# Fitting a minibinder to a DUF2185 protein

The binder covered a surface of strands and loops on a DUF2185 domain-containing protein from Gammaproteobacteria, where aromatic and aliphatic side chains lay among acidic ones. All structures and outcomes here were computed, not measured.

Target sequence: MKFNDNYGVYVCPHVFNQESPVFVCVRDPDGDWQFFCHDEECPENSEPHLIGVGHLTEADPSINELTTLAPNTFAERQSPEEPWLFGEIE

Starting binder, 88 residues: RRRFLRRYGGENPVFRLFRFIRQVLEEGDLEEAVARAAAEFPGFEEALIREIARIMVERIRETGNYGDYSLSEMERIVARLRRRLGLQ

The predicted pose of the binder on its target:
């Protein structure tokens, strides 16, 4: 299964500007997907962008593995070459 | 250990409006997006909502993408449209 390319997702400015690959994906309690660089403080310290997820999946097809992420869960990885590790948001 | 993120961007209604309109357009059409967004976001004028939806429809037709927006760009779009529509 994969994302529809036009489906809207939230990204931090570092991912948006192609300064960082995606290291963390969160599916929030409203069911929206948020994508972040590796800086753990970025979600609190940065302005969100709204993009079509195809921007991410074209650069990194592994993003499509995240379509099954449940609300209130997250995925993270140590590098773009490592598999996603899944967890729950308390 | 991961912190719970209730909503990235906090409670900014402009960001939530753009996301909502985009979501309805992905599954429906312009008129449905306007009707549902007007009901969900009473703080935004229906004429404004319609123009935002029209921008997204034009972008998908021209580029294959509803648009990529920073929050600052969303706010500038809203301000420009309100001025043009006489809604200030």
């Amino acid at each position: 299964m994969k994302f529809n390319d036009n489906y809207g997702v939230y990204v931090c400015p570092h991912v948006f500007n192609q300064e960082s690959p995606v290291f963390v994906c969160v599916r929030d309690p409203d069911g929206d997907w948020q994508f972040f660089c590796h800086d753990e403080e970025c979600p609190e310290n940065s302005e969100p962008h709204l993009i079509g997820v195809g921007h991410l999946t074209e650069a990194d097809p592994s993003i499509n593995e995240l379509t099954t992420l449940a609300p209130n869960t997250f995925a993270e990885r140590q590098s773009p070459e490592e598999p996603w590790l899944f967890g729950e948001i308390e | 250990r991961r912190r719970f993120l209730r909503r990235y961007g906090g409670e900014n209604p402009v960001f939530r409006l753009f996301r909502f309109i985009r979501q309805v357009l992905e599954e429906g059409d312009l008129e449905e997006a306007v009707a549902r967004a007007a009901a969900e976001f009473p703080g935004f004028e229906e004429a404004l909502i319609r123009e935002i939806a029209r921008i997204m429809v034009e972008r998908i037709r021209e580029t294959g993408n509803y648009g990529d927006y920073s929050l600052s760009e969303m706010e500038r779009i809203v301000a420009r449209l309100r001025r043009r529509l006489g809604l200030q």

The binder met this surface with its N-terminal loop, its first helix and the region leading into its fourth helix. Each step was compared with the best design so far, called the reference. Residues belong to the binder unless marked as the target's.

## Step 1: Y8L

In the N-terminal loop, Y8 lay against target Y10, F36 and P48, among others, and hydrogen-bonded to target S46. Leucine was predicted to diminish binding and was dropped. The variant could not be placed confidently, perhaps because leucine lacked tyrosine's reach and hydroxyl.

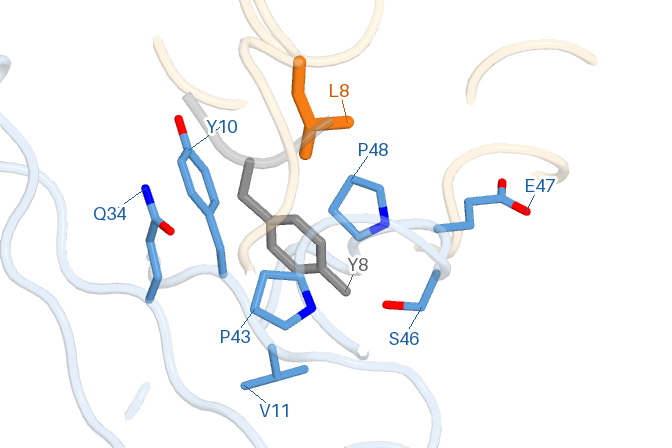
Y8L laid onto the earlier pose, with the old side chain gray, the new one orange, and target residues including Y10, S46 and P48 blue. Each close-up shows one of several predicted models, with close polar atoms joined by dashes; the text follows the consensus of the predictions, so the two can differ.

## Step 2: R7V/F18D/E26D/I60E

R7 formed a salt bridge with target D30, and E26 hydrogen-bonded to the backbone of target G8, while F18 and I60 only grazed the surface. The variant scored below the reference. Its pose was uncertain, although adding negative charge near an acidic target may have hurt.

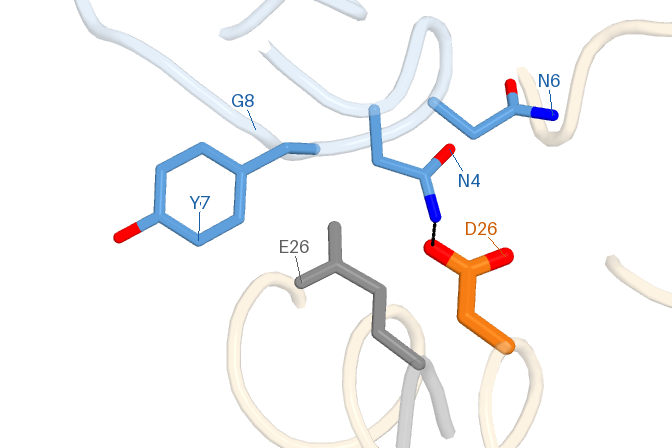
E26D beside target N6, Y7 and G8.

## Step 3: R2K/R3D/Y8K/R22L

R2 paired with target E76, R3 skimmed an acidic stretch, Y8 lay against target F36, and R22 bonded to the backbone of target N6. The modelled interface deteriorated, so the reference stayed. No reliable pose emerged, and no single swap could be blamed.

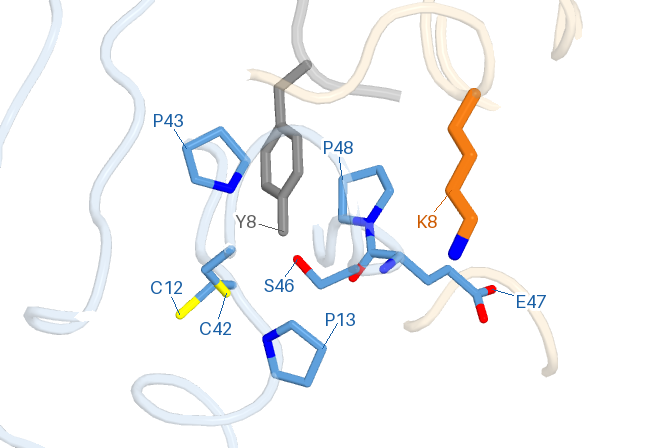
Y8K laid onto the earlier pose, near target P43, S46 and P48.

## Step 4: R3M/D68L/Y69F

R3 was peripheral. Before helix 4, D68 touched target F16 and I51 and bonded to the backbone of target G52, while Y69 paired backbones with target L50. The modelled interaction got weaker, and the swaps were discarded. With the placement uncertain, loss of the aspartate's bond was only a possible cause.

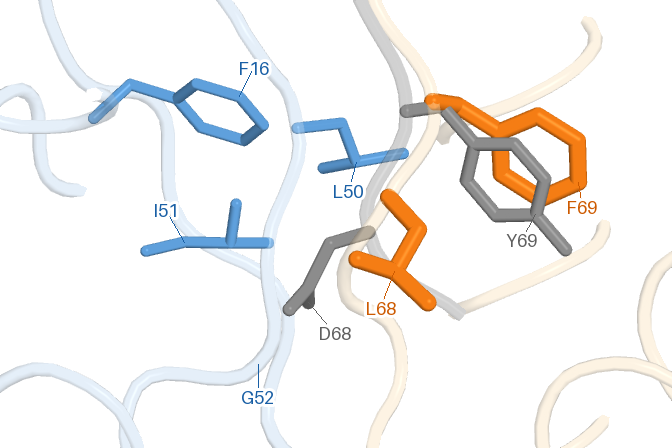
D68L/Y69F near target F16, L50, I51 and G52.

## Step 5: E11R

The loop residue E11 had no consistent partner on the target. Arginine was predicted to boost binding and entered the reference. It found no steady partner either, although R1 and R2 gained salt bridges to target E76 and E88, respectively. The charge reversal plausibly suited the acidic target at a distance.

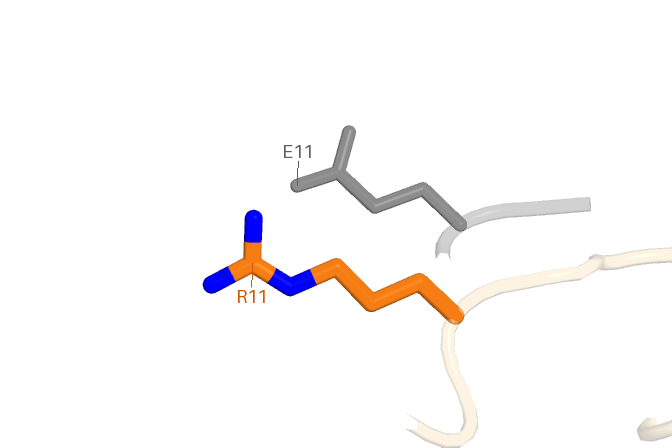
E11R, with no target residue close enough to draw.

## Step 6: R2F/R7T/D68E

R2 paired with target E88, R7 rested on target V26 and F36, and D68 hydrogen-bonded to target G52 and H55. This combination scored below the reference. F2 lay against target E88 and E90, T7 kept only target V26, and E68 touched target F16 and I51. The lost polar contacts may explain the decline.

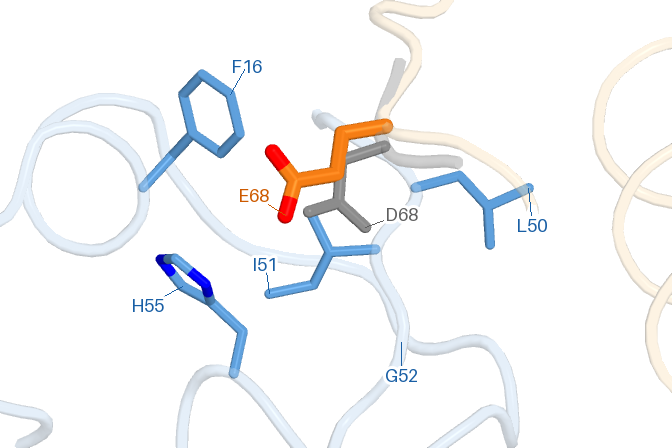
D68E near target F16, I51, G52 and H55.

## Step 7: F4L/R7T/F15M

F4 grazed target E90, R7 rested on target V26 and F36, and F15 in helix 1 covered target Y10, P48, H49 and L50. The modelled interface improved, and all three swaps were kept. M15 added a hydrogen bond from its backbone to target Y10, and R11 reached target D30. Flexible methionine may have let the helix settle, although its effect was not isolated.

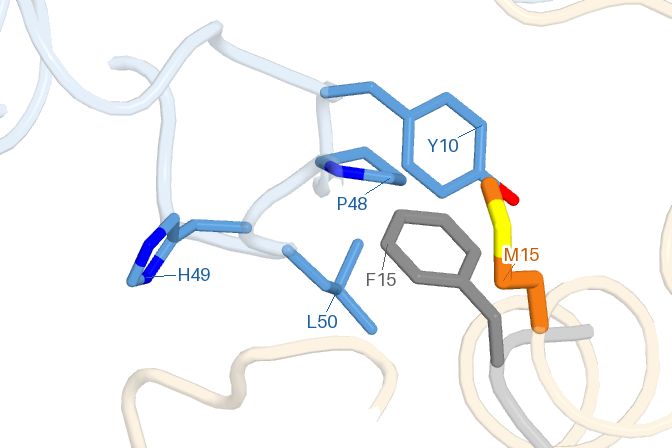
F15M against target Y10, P48, H49 and L50.

## Step 8: R2F/Y8R/D68E

R2 paired with target E88, Y8 bonded to target Q34 and S46, and D68 touched target F16 and I51. The modelled interaction got stronger, giving a new reference. F2 met target V24, R8 bonded to the backbone at target P43 and N45, and E68 kept the aspartate's partners. T7 gained a bond to target Q34. R2F and D68E had also appeared in step 6, so their value probably depended on the surrounding sequence.

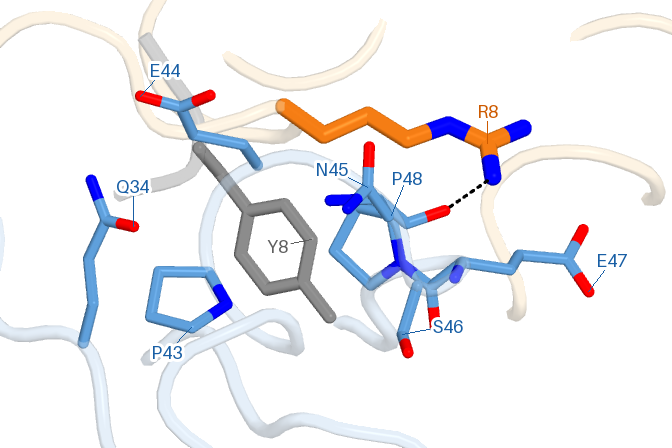
Y8R beside target P43, N45, S46 and P48.

## Step 9: T7F/R8Y/M15L/R19H

T7 bonded to target Q34, R8 held the target backbone, M15 covered target Y10 and L50, and R19 paired with target D32. The variant scored far below the reference. F7 and Y8 packed broadly, but the pose shifted, H19 lacked the salt bridge, and R16 lost target D28. The extra packing apparently could not replace those charge pairs.

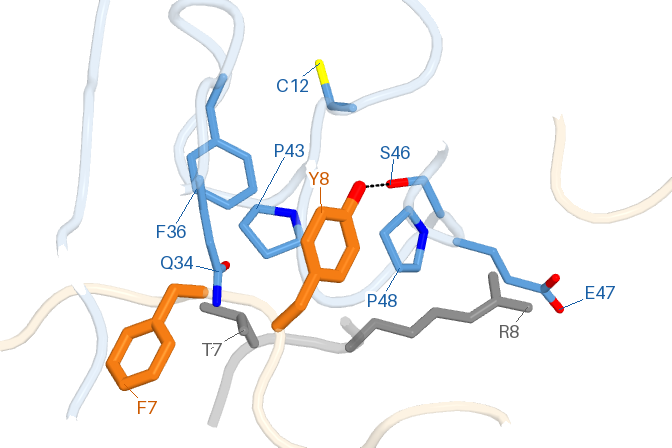
R8Y/T7F near target Q34, F36, P43 and P48.

## Step 10: R6G/G9A/R22M/M56Y

R6 and G9 brushed the target, M56 had no steady contact, and R22 bonded to the backbone of target N6. Predicted binding was essentially unchanged, and the reference stayed. A9 met target Y10 and P48, while M22 preserved packing against target G8 and L50. Q23 took over the backbone bond, possibly compensating.

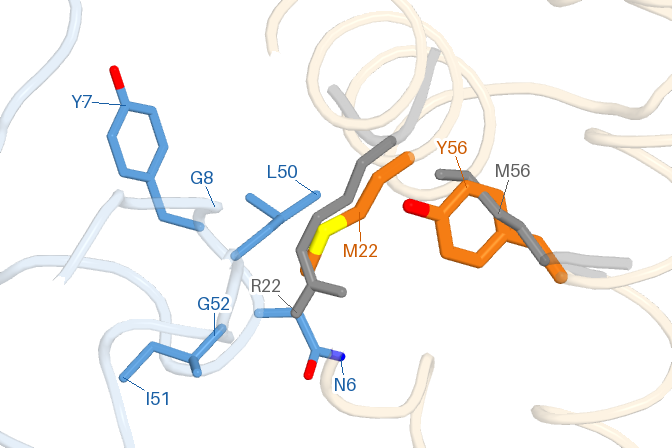
R22M/M56Y near target N6, G8 and L50.

## Step 11: R3N/E40R/N65E/Y66F

Of these four residues, only N65 touched the target consistently, and only lightly, at target N6. The swaps were predicted to boost binding and were carried forward. N3 hydrogen-bonded to target E44, R40 in helix 2 approached target D30, and F2 gained target H38 and D39. A better seated N-terminal loop may have contributed.

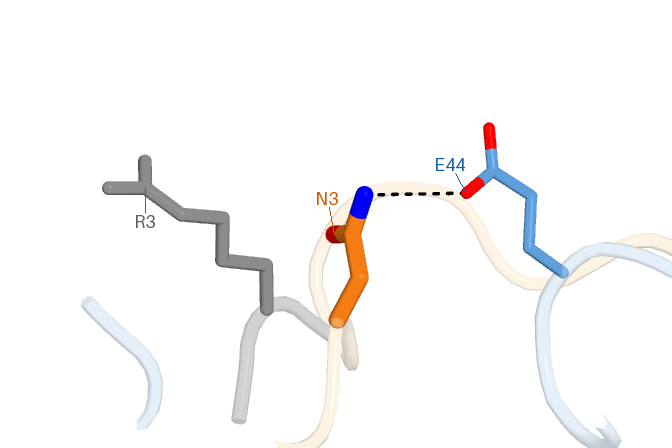
R3N beside target E44.

## Step 12: R1A/T7I/R16E

The backbone of R1 bonded to target E40, T7 bonded to target Q34, and R16 in helix 1 formed salt bridges with target D28, D30 and D32. The modelled interface deteriorated sharply, leaving the reference in place. A1 lost contact, I7 packed without a hydrogen bond, and E16 merely grazed target Y10. Placing an acid near the aspartates was probably the main cost.

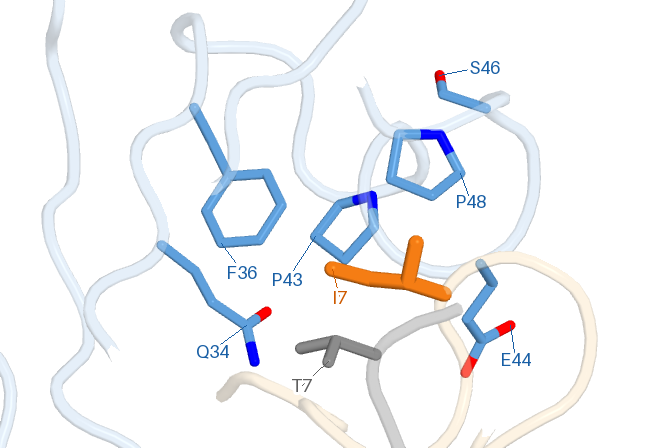
T7I near target Q34, F36 and P48.

## Step 13: L4M/R16L/F66H

L4 nestled among target V24, P43, F74 and I89, R16 engaged the target's aspartates, and F66 brushed target N6. The modelled interaction got much weaker, and nothing was kept. M4 moved to target P29, H66 rested on target N6, and L16 touched target D30 without salt bridges. Losing the positive charge may have been costly even without reversing it, though position 4 also lost its seat.

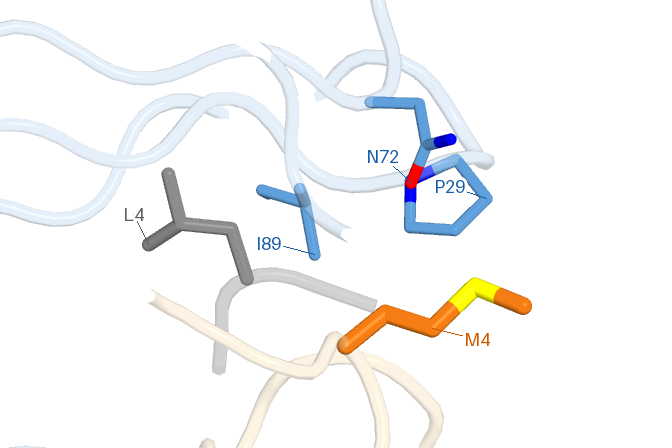
L4M, with the old binder laid onto the new pose, near target P29, N72 and I89.

## Step 14: R22Q

By now R22, in helix 1, only skimmed target N6. Glutamine scored about level with the reference and was not adopted. It bonded to the backbone at target N6 and G8, but such bonds may only have replaced bonds to water.

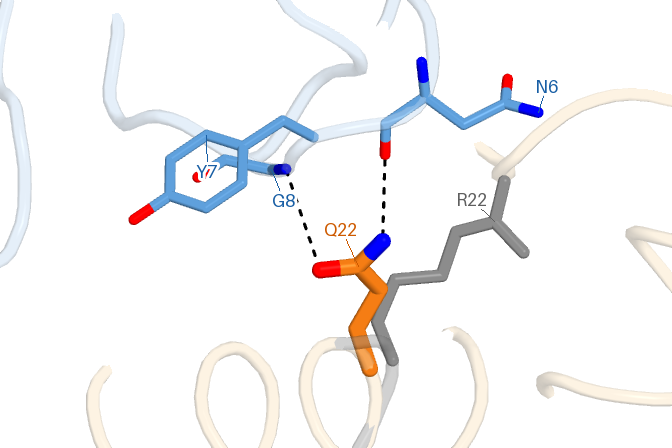
R22Q beside target N6, Y7 and G8.

## Step 15: L4Q/R16Y/S70H

L4 occupied its hydrophobic patch, R16 paired with the target's aspartates, and S70 rested on target H49. These swaps were predicted to diminish binding greatly and were dropped. No dependable pose resulted, but a polar residue at position 4 and an uncharged one at 16 were both plausible causes.

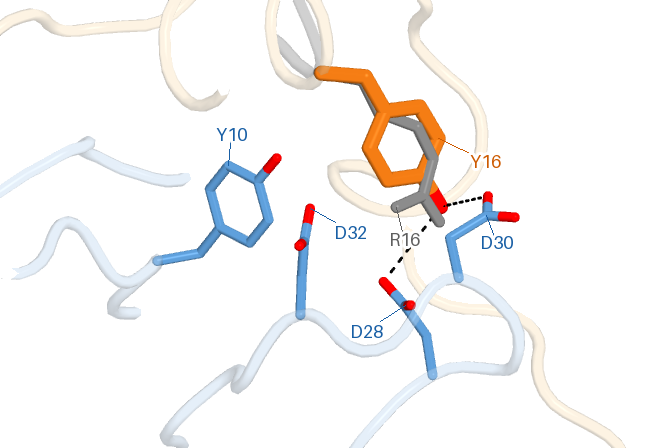
R16Y near target Y10, D28, D30 and D32.

## Step 16: G9A

The loop residue G9 lightly touched target Y10 and P48. The modelled interaction held about steady, and glycine stayed. Alanine packed against both, but M15 lost target H49 and L50, perhaps cancelling the gain.

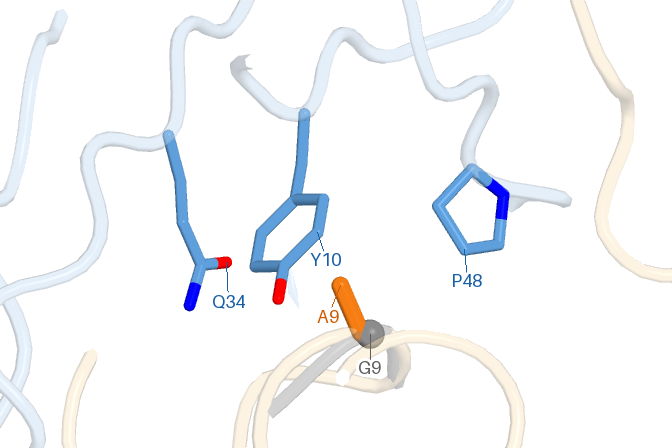
G9A near target Y10, Q34 and P48.

## The resulting design

The best design came from step 11 and scored far above the start, with a confidently predicted interface. It carried R2F/R3N/F4L/R7T/Y8R/E11R/F15M/E40R/N65E/Y66F/D68E.

Final sequence: RFNLLRTRGGRNPVMRLFRFIRQVLEEGDLEEAVARAAARFPGFEEALIREIARIMVERIRETGEFGEYSLSEMERIVARLRRRLGLQ

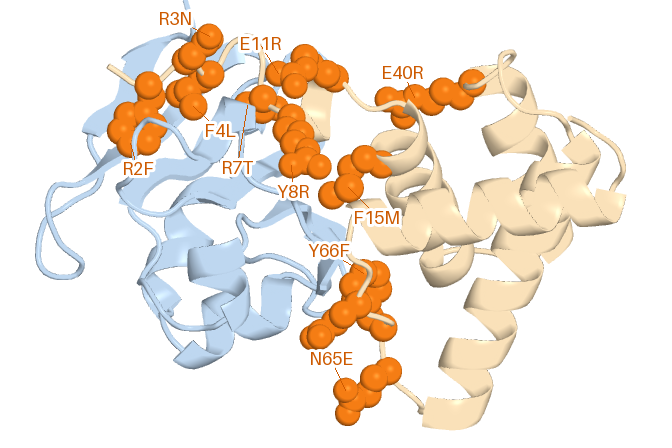
The final complex, with the target pale blue, the binder pale orange and side chains that differ from the start as orange spheres.

## What this target wants

The predictions favored arginines at binder positions 16 and 19, facing the cluster of target D28, D30 and D32. Every large decline replaced R16 or disturbed its pairing, although always alongside other changes. Only E11R was isolated as a gain, suggesting that charge also mattered beyond direct contact.

For packing, the predictions favored hydrophobic F2 and L4 near target V24 and P43, and M15 over target Y10 and P48. Hydrogen bonds came from polar N3, T7 and R8, with E68, S72 and the backbones of Y69 and L71 securing another stretch. Positions 9 and 22 tolerated some change.

The predictions disfavored leucine in place of the original Y8, and combinations that removed the positive charge at 16 or 19, displaced L4, or traded the hydrogen bond of T7 for bulk.